Interviewer: How does a small helical protein grip a site where methionines and aromatic rings lie among charged side chains and exposed backbone? That is the problem posed by this SnoaL-like domain-containing protein from Pseudomonadota.

The target sequence is: MTANLEALEQAYRRNGSLYARAMDANEPDLLDGVMTADAVIESPGAVMDGIAAIRACPGMLREMFQSTQHLVHNQTVEQLSDTEARGETYCTASHILPPSGEGQPYSALVWAIRYQDQLRLVDGVWKIAKRALVLDWTETRPVDFSGRQGA

The starting binder, a 79-residue minibinder, is: GKEERRRLLRQLKRSVAEVVMDPRVSYAEFRDKYERFEQVLERLERAGDDAAASAEVRRALAVMKKHLDARERRRRAAQ

The predicted pose of the binder on its target:
Amino acid sequence: MTANLEALEQAYRRNGSLYARAMDANEPDLLDGVMTADAVIESPGAVMDGIAAIRACPGMLREMFQSTQHLVHNQTVEQLSDTEARGETYCTASHILPPSGEGQPYSALVWAIRYQDQLRLVDGVWKIAKRALVLDWTETRPVDFSGRQGA
Amino acid sequence: GKEERRRLLRQLKRSVAEVVMDPRVSYAEFRDKYERFEQVLERLERAGDDAAASAEVRRALAVMKKHLDARERRRRAAQ
């Protein structure tokens, strides 16, 4: 096995960015190039089994929240075989909630996340086959949110 | 009044999101809150003051229902 770690790192960075964009901009088509068809996402309150369930996530986020931002931070990744790799991605996911009452500000519900990923090489493209979300902590804080789109 | 019912719809949607996003909520509590949220929404829908806002909350509650069904499947699989 001749590893090209730099290429794997670039592919994993790209996957992280496209995943975040798909979720935050409600662009589920981007997930087809990021996740395998049989991919599984495991989170504390939900399991998304297969690409169809995963593609539904951006729309569900839009129905639940005023806005979201998934900020993709540091990553590590290592190749395990010609076709398999393992990675970890730190992510801060902010979810804007409407005010708790009249005269109250909007809130940001913030998840401090580590994604623990299994990747597979599919037709020359590294994709995520399994993503386990480890929730390290949460916080809720007041924010100024203009609500310009959907006020 | 109509303005108060609009406020209640916004508060209900927030509550739905908070429960869905709270990993410490047990299956039984999640189910009980879902059933209560459904009852509250049904009463607000009958008032008919703001169909668009009611529909928005109904869609959020449908997302919560999907999470409830997934939690039920995991609970049964673990038995």
């Amino acid at each position: 096995m001749t590893a090209n770690l730099e290429a794997l790192e670039q592919a994993y960075r790209r996957n992280g960015s496209l995943y975040a964009r798909a979720m935050d901009a409600n662009e589920p088509d981007l997930l087809d190039g990021v996740m395998t068809a049989d991919a599984v996402i495991e989170s504390p309150g939900a399991v998304m089994d297969g690409i169809a369930a995963i593609r539904a996530c951006p729309g569900m986020l839009r129905e639940m929240f005023q806005s979201t931002q998934h900020l993709v931070h540091n990553q590590t990744v290592e190749q395990l075989s010609d076709t398999e790799a393992r990675g970890e991605t730190y992510c801060t996911a902010s979810h804007i909630l409407p005010p708790s009452g009249e005269g109250q500000p909007y809130s940001a519900l913030v998840w401090a996340i580590r994604y623990q990923d299994q990747l597979r090489l599919v037709d020359g493209v590294w994709k995520i086959a399994k993503r386990a979300l480890v929730l390290d902590w949460t916080e809720t804080r007041p924010v100024d949110f203009s609500g310009r789109q959907g006020a | 009044g109509k303005e108060e019912r609009r406020r209640l719809l916004r508060q209900l949607k927030r509550s739905v999101a908070e429960v869905v996003m709270d990993p410490r909520v047990s299956y039984a509590e999640f189910r009980d809150k879902y059933e209560r949220f459904e009852q509250v929404l049904e009463r607000l829908e009958r008032a008919g003051d703001d169909a668009a806002a009611s529909a928005e909350v109904r869609r959020a509650l449908a997302v919560m229902k999907k999470h409830l069904d997934a939690r039920e499947r995991r609970r049964r699989a673990a038995q």

Designer: It has to cover greasy surface without leaving polar groups unpartnered. Every structure here is a model, and every verdict on binding is computed from the modeled interface, not measured. Initially, the binder's first helix lies against target Met64, Phe65 and the stretch from Leu97 to Ser100, while its third helix runs past target Gly45 to Val47, Met60 and Glu63.

Interviewer: What happens with A17G/E18I, in the first helix?

Designer: Predicted affinity is essentially unchanged. Binder Ala17 rests on target Phe65, which glycine only grazes, while Ile18 settles against target Leu97 more fully than glutamate does. Binder Val16 and Arg74 also lose some packing. Gains and losses may cancel, and the starting design remains the current lead.

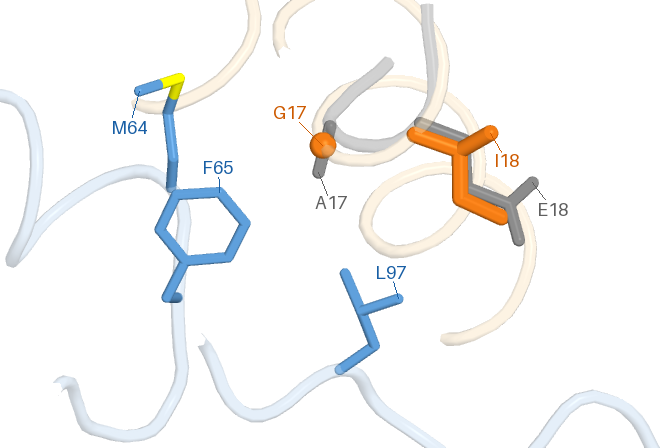
A17G/E18I is shown near target Met64, Phe65 and Leu97, with old side chains gray, new ones orange and target residues blue. These views use one predicted model apiece and draw its polar contacts as dashes; a bond that most other predictions lack is treated as absent in the text.

Interviewer: And V16W?

Designer: It is predicted to impair binding severely. Binder Val16 lies against target Met64, but with tryptophan the model finds no reliable placement for the binder. The large indole probably does not fit there, so valine stays.

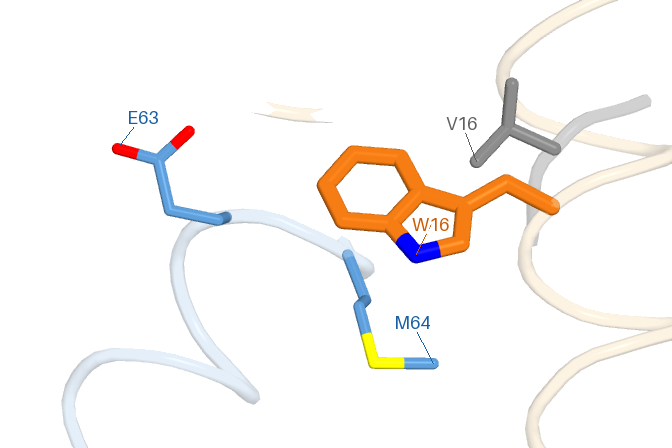
V16W is shown with target Glu63 and Met64.

Interviewer: How does K13P/R14N fare?

Designer: This candidate is expected to be a far weaker binder, and has no credible bound arrangement. In the current lead, binder Lys13 hydrogen-bonds to the backbone of target Glu63. Binder Arg14 lies along target Leu97 to Ser100, hydrogen-bonding to Ser107 and the Pro98 backbone. Asparagine lacks that reach and proline tends to disrupt helices, so either substitution could be responsible.

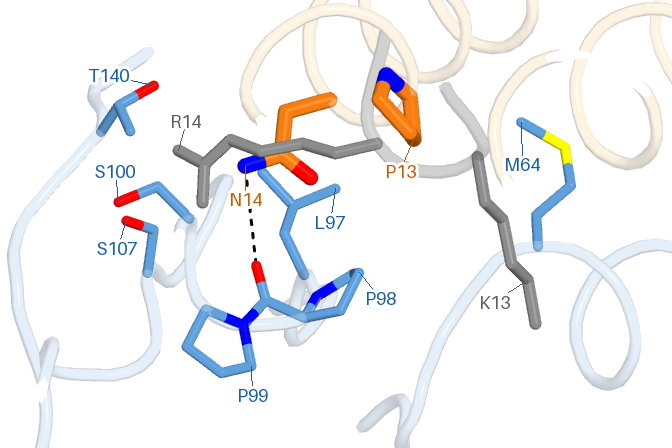
K13P/R14N is shown with target Met64, Leu97 to Ser100, and Ser107.

Interviewer: What about Q11F/R14L?

Designer: Predicted affinity decreases sharply, and the binder's position becomes uncertain. Binder Gln11 only skims target Ser100 and Gly101, whereas Arg14 makes hydrogen bonds that a leucine side chain cannot. I suspect the loss of arginine, though the phenylalanine may contribute. Neither is kept.

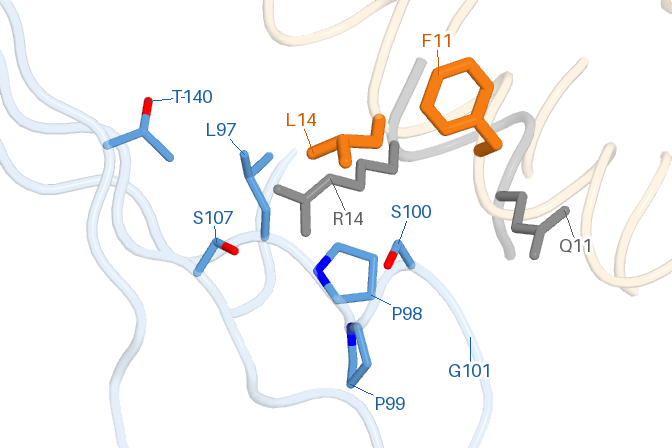
Q11F/R14L is shown with target Leu97 to Gly101 and Ser107.

Interviewer: What does A17D do?

Designer: It is expected to hurt badly, leaving no trustworthy model of the complex. Binder Ala17 faces the ring of target Phe65. Aspartate would press a charge against that nonpolar surface, probably shedding water without gaining a partner.

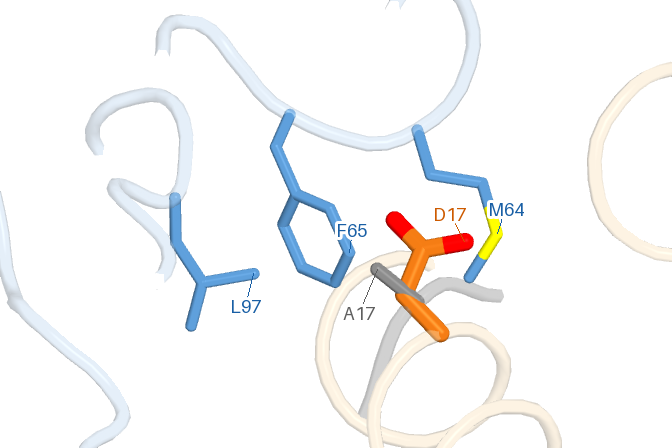
A17D is shown with target Met64, Phe65 and Leu97.

Interviewer: And Q11L by itself?

Designer: Predicted affinity holds about level. Leucine lies against target Ser100, which glutamine merely brushes, but nonpolar contact with a small polar loop residue seems to be worth little. The starting design is still the current lead.

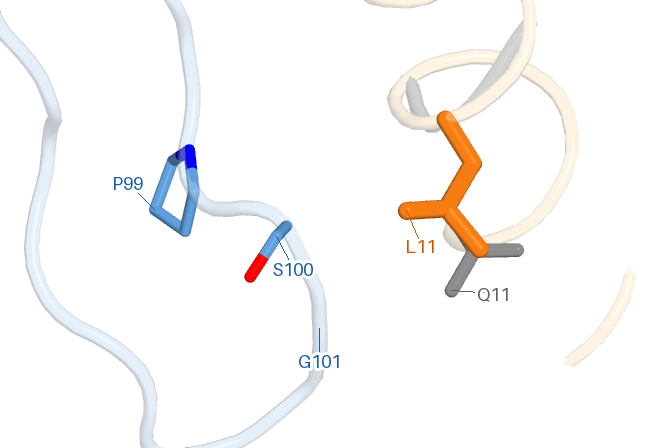
Q11L is shown with target Pro99, Ser100 and Gly101.

Interviewer: Where does R14Q/M21E come out?

Designer: It is predicted to impair binding greatly, with no dependable docking. Binder Met21 nestles among target Phe65, His95, Leu109 and Trp111, a largely nonpolar cluster ill suited to a carboxylate. Glutamine at binder position 14 also gives up arginine's length and charge. The two effects cannot be separated here.

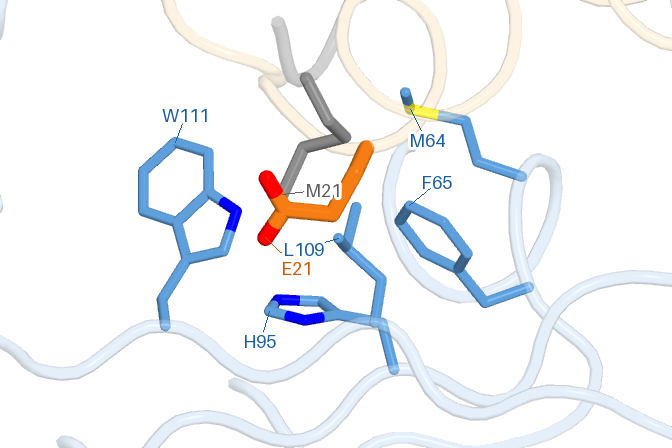
M21E is shown with target Met64, Phe65, His95, Leu109 and Trp111.

Interviewer: How about Q11Y/V20T?

Designer: Expect a much weaker binder. Tyr11 reaches target Ser100, and Thr20 still meets target Met64, as valine does. Binder Glu18 gains contact with target Leu97, but the Lys13 hydrogen bond and Val16 packing disappear. A hydroxyl beside the methionine may be costly, or the tyrosine may be awkward. The contacts do not settle which.

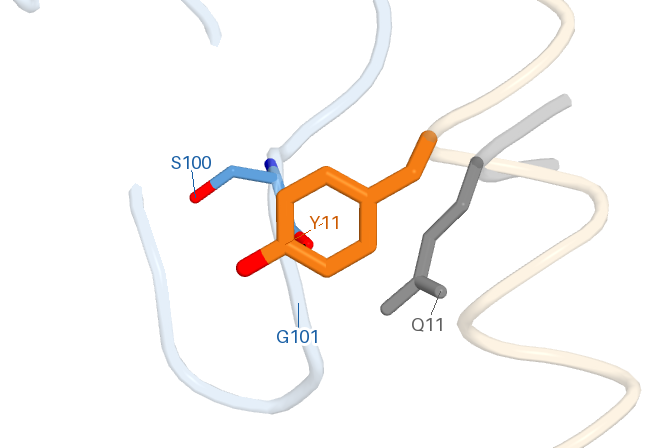
Q11Y is shown with target Ser100 and Gly101.

Interviewer: In the third helix, what does H67F give?

Designer: Predicted affinity increases. Binder His67 hardly reaches target Ala46 and Met48, whereas phenylalanine packs against Met48 and Met60. Flexible, sulfur-containing side chains mold well around an aromatic ring, and the less polar ring probably suits them better. This candidate becomes the current lead.

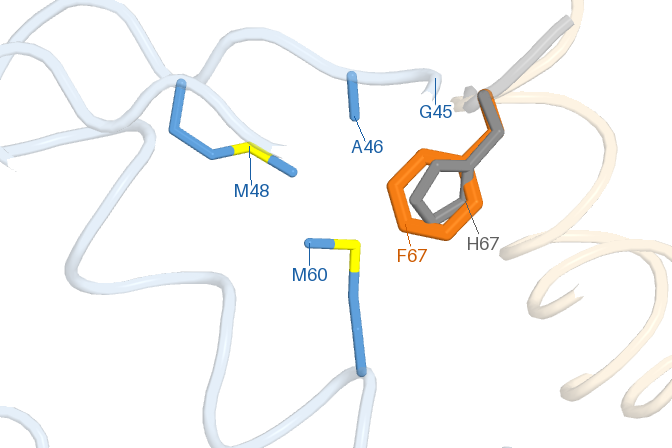
H67F is shown with target Gly45, Ala46, Met48 and Met60.

Interviewer: From there, what about F67E/R71E?

Designer: The pair is expected to hurt substantially. Binder Glu67 gives up the ring's contacts with the methionines and only brushes target Gly45 and Ala46. Position 71 goes from grazing Gly45 to having no lasting contact, and binder Val16 and Val63 lose some packing too. Losing the ring is the likelier cause, though it is not isolated. Phe67 and Arg71 stay.

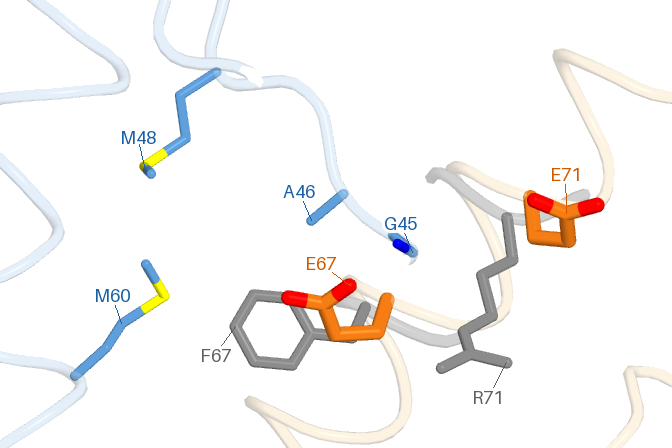
F67E/R71E is shown with target Gly45, Ala46, Met48 and Met60.

Interviewer: And R59E?

Designer: Predicted affinity decreases. Binder Arg59 forms a salt bridge with target Glu63. Glutamate still lies against that residue, but now places negative charge beside negative charge. Trading attraction for repulsion plausibly explains the drop, and arginine is retained.

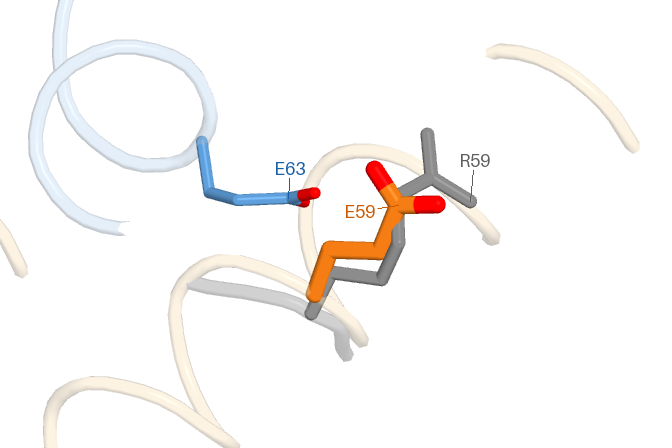
R59E is shown with target Glu63.

Interviewer: What does A17G do alone in the current lead?

Designer: It is predicted to make little difference. Glycine loosens the contact with target Phe65, and binder Val16 comes off target Met64. Meanwhile, binder Glu18 meets target Leu97, and the Met21 backbone hydrogen-bonds to target Trp111. Position 17 apparently copes with losing a methyl group far better than with gaining a carboxylate. Alanine stays.

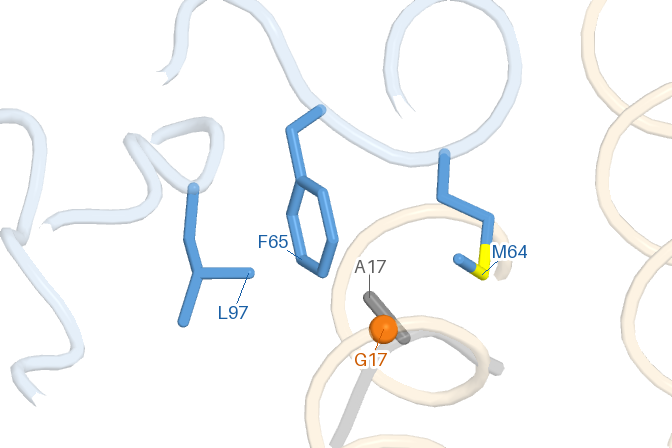
A17G is shown with target Met64, Phe65 and Leu97.

Interviewer: How does A60E turn out?

Designer: It is predicted to impair binding heavily, and no convincing complex emerges. Binder Ala60 only just touches target Glu63 and Met64. Glutamate would add bulk there and bring its charge near another carboxylate. Even a position with little contact may need to stay small or uncharged.

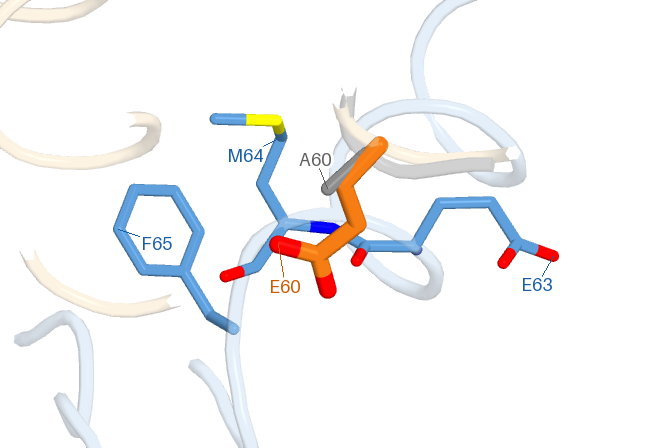
A60E, laid onto the earlier design's pose, is shown with target Glu63, Met64 and Phe65.

Interviewer: What about K13F/V63I?

Designer: Predicted affinity decreases steeply. Binder Phe13 lies on target Met64, as lysine does in the current lead. Binder Ile63 keeps valine's contacts with target Met60 and Met64 but loses the one with Glu63. The whole binder shifts, pulling its Arg7, Arg14 and Val16 out of some packing. Extra bulk around target Met64 may displace it, though neither substitution can be singled out.

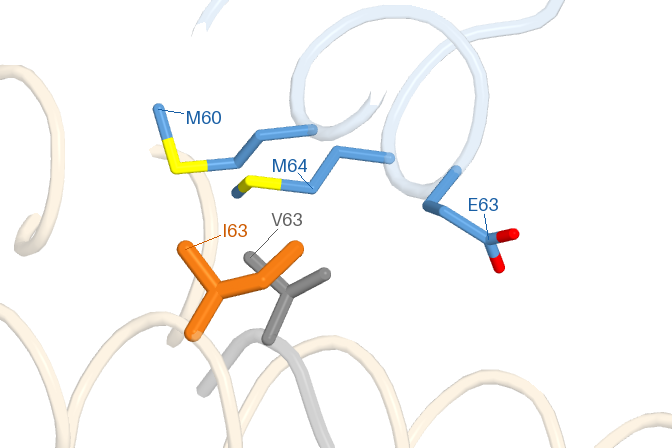
V63I is shown with target Met60, Glu63 and Met64.

Interviewer: And V16I/M21W?

Designer: The expected result is a binder of similar strength. Ile16 keeps valine's contact with target Met64. Trp21 retains methionine's partners, adds target Leu61 and Met64, and hydrogen-bonds to target His95. The pocket evidently has room for a large ring, but the contacts do not explain why that brings no net gain. The current lead is unchanged.

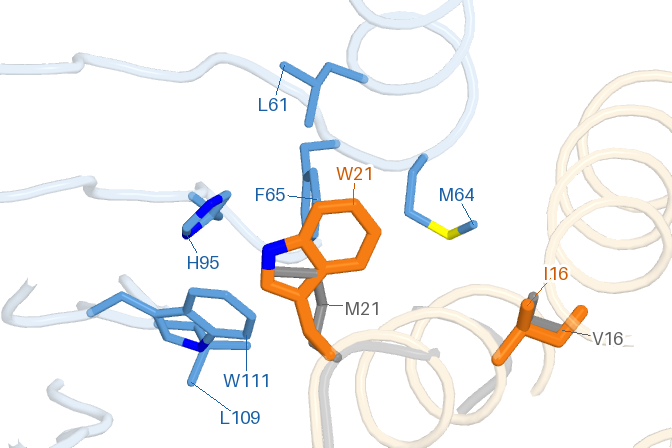
V16I/M21W is shown with target Leu61, Met64, Phe65, His95, Leu109 and Trp111.

Interviewer: What comes of K66F/A70D?

Designer: It is predicted to improve binding. Binder Lys66 scarcely reaches target Met60, while Phe66 packs against both Met48 and Met60, alongside Phe67. Binder Ala70 has no persistent contact, but Asp70 hydrogen-bonds to the backbone of target Val47. The ring covers nonpolar surface and the carboxylate finds a polar partner, so either or both may supply the gain. Both are carried forward.

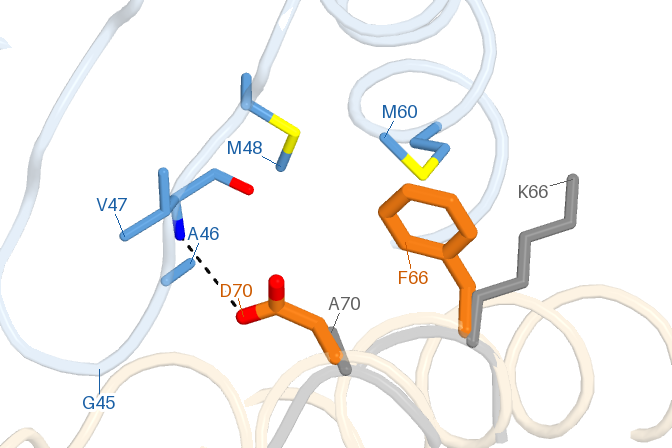
K66F/A70D is shown with target Gly45 to Met48 and Met60.

Interviewer: Which design is best overall?

Designer: That candidate, which carries K66F/H67F/A70D relative to the start. It is expected to be a stronger binder than the starting design, and its interface is modeled with confidence.

Its sequence is: GKEERRRLLRQLKRSVAEVVMDPRVSYAEFRDKYERFEQVLERLERAGDDAAASAEVRRALAVMKFFLDDRERRRRAAQ

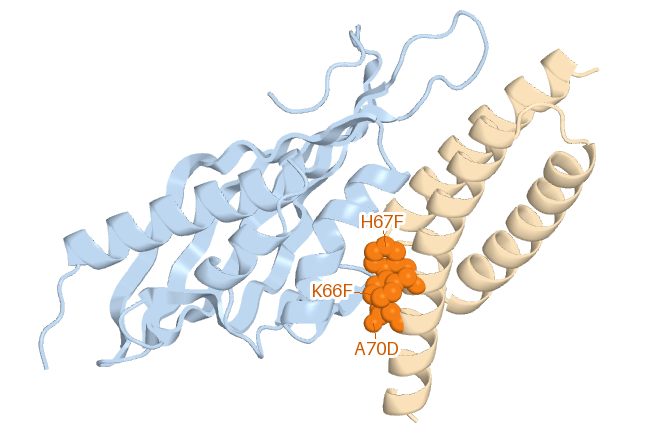
The final complex is shown with the target pale blue, the binder pale orange and side chains that differ from the start as orange spheres.

Interviewer: So what does this target want from a binder?

Designer: The predictions favor nonpolar packing with well-placed polar partners around it. On the binder's third helix, they favor phenylalanine at 67 against target Met48 and Met60, and the pairing of Phe66 on the same patch with Asp70 at the Val47 backbone. Binder Arg59 supplies the charge opposite target Glu63, Val63 covers target Met60 and Met64, and Arg74 hydrogen-bonds to the target's Gly45 backbone.

On the first helix, they favor modest aliphatic side chains at 16 and 20 near target Met64, a small uncharged residue at 17, and a large hydrophobic one at 21 in the pocket by target Phe65 and Trp111. Binder Arg14 looks worth keeping for its hydrogen bonds to target Pro98 and Ser107, although it is only ever replaced alongside another substitution.

They disfavor acidic residues at binder positions 17, 59 and 60, and probably at 21 and 67, as well as tryptophan at 16. Added contact alone does not guarantee higher predicted affinity, so each side chain has to suit the space and chemistry it faces.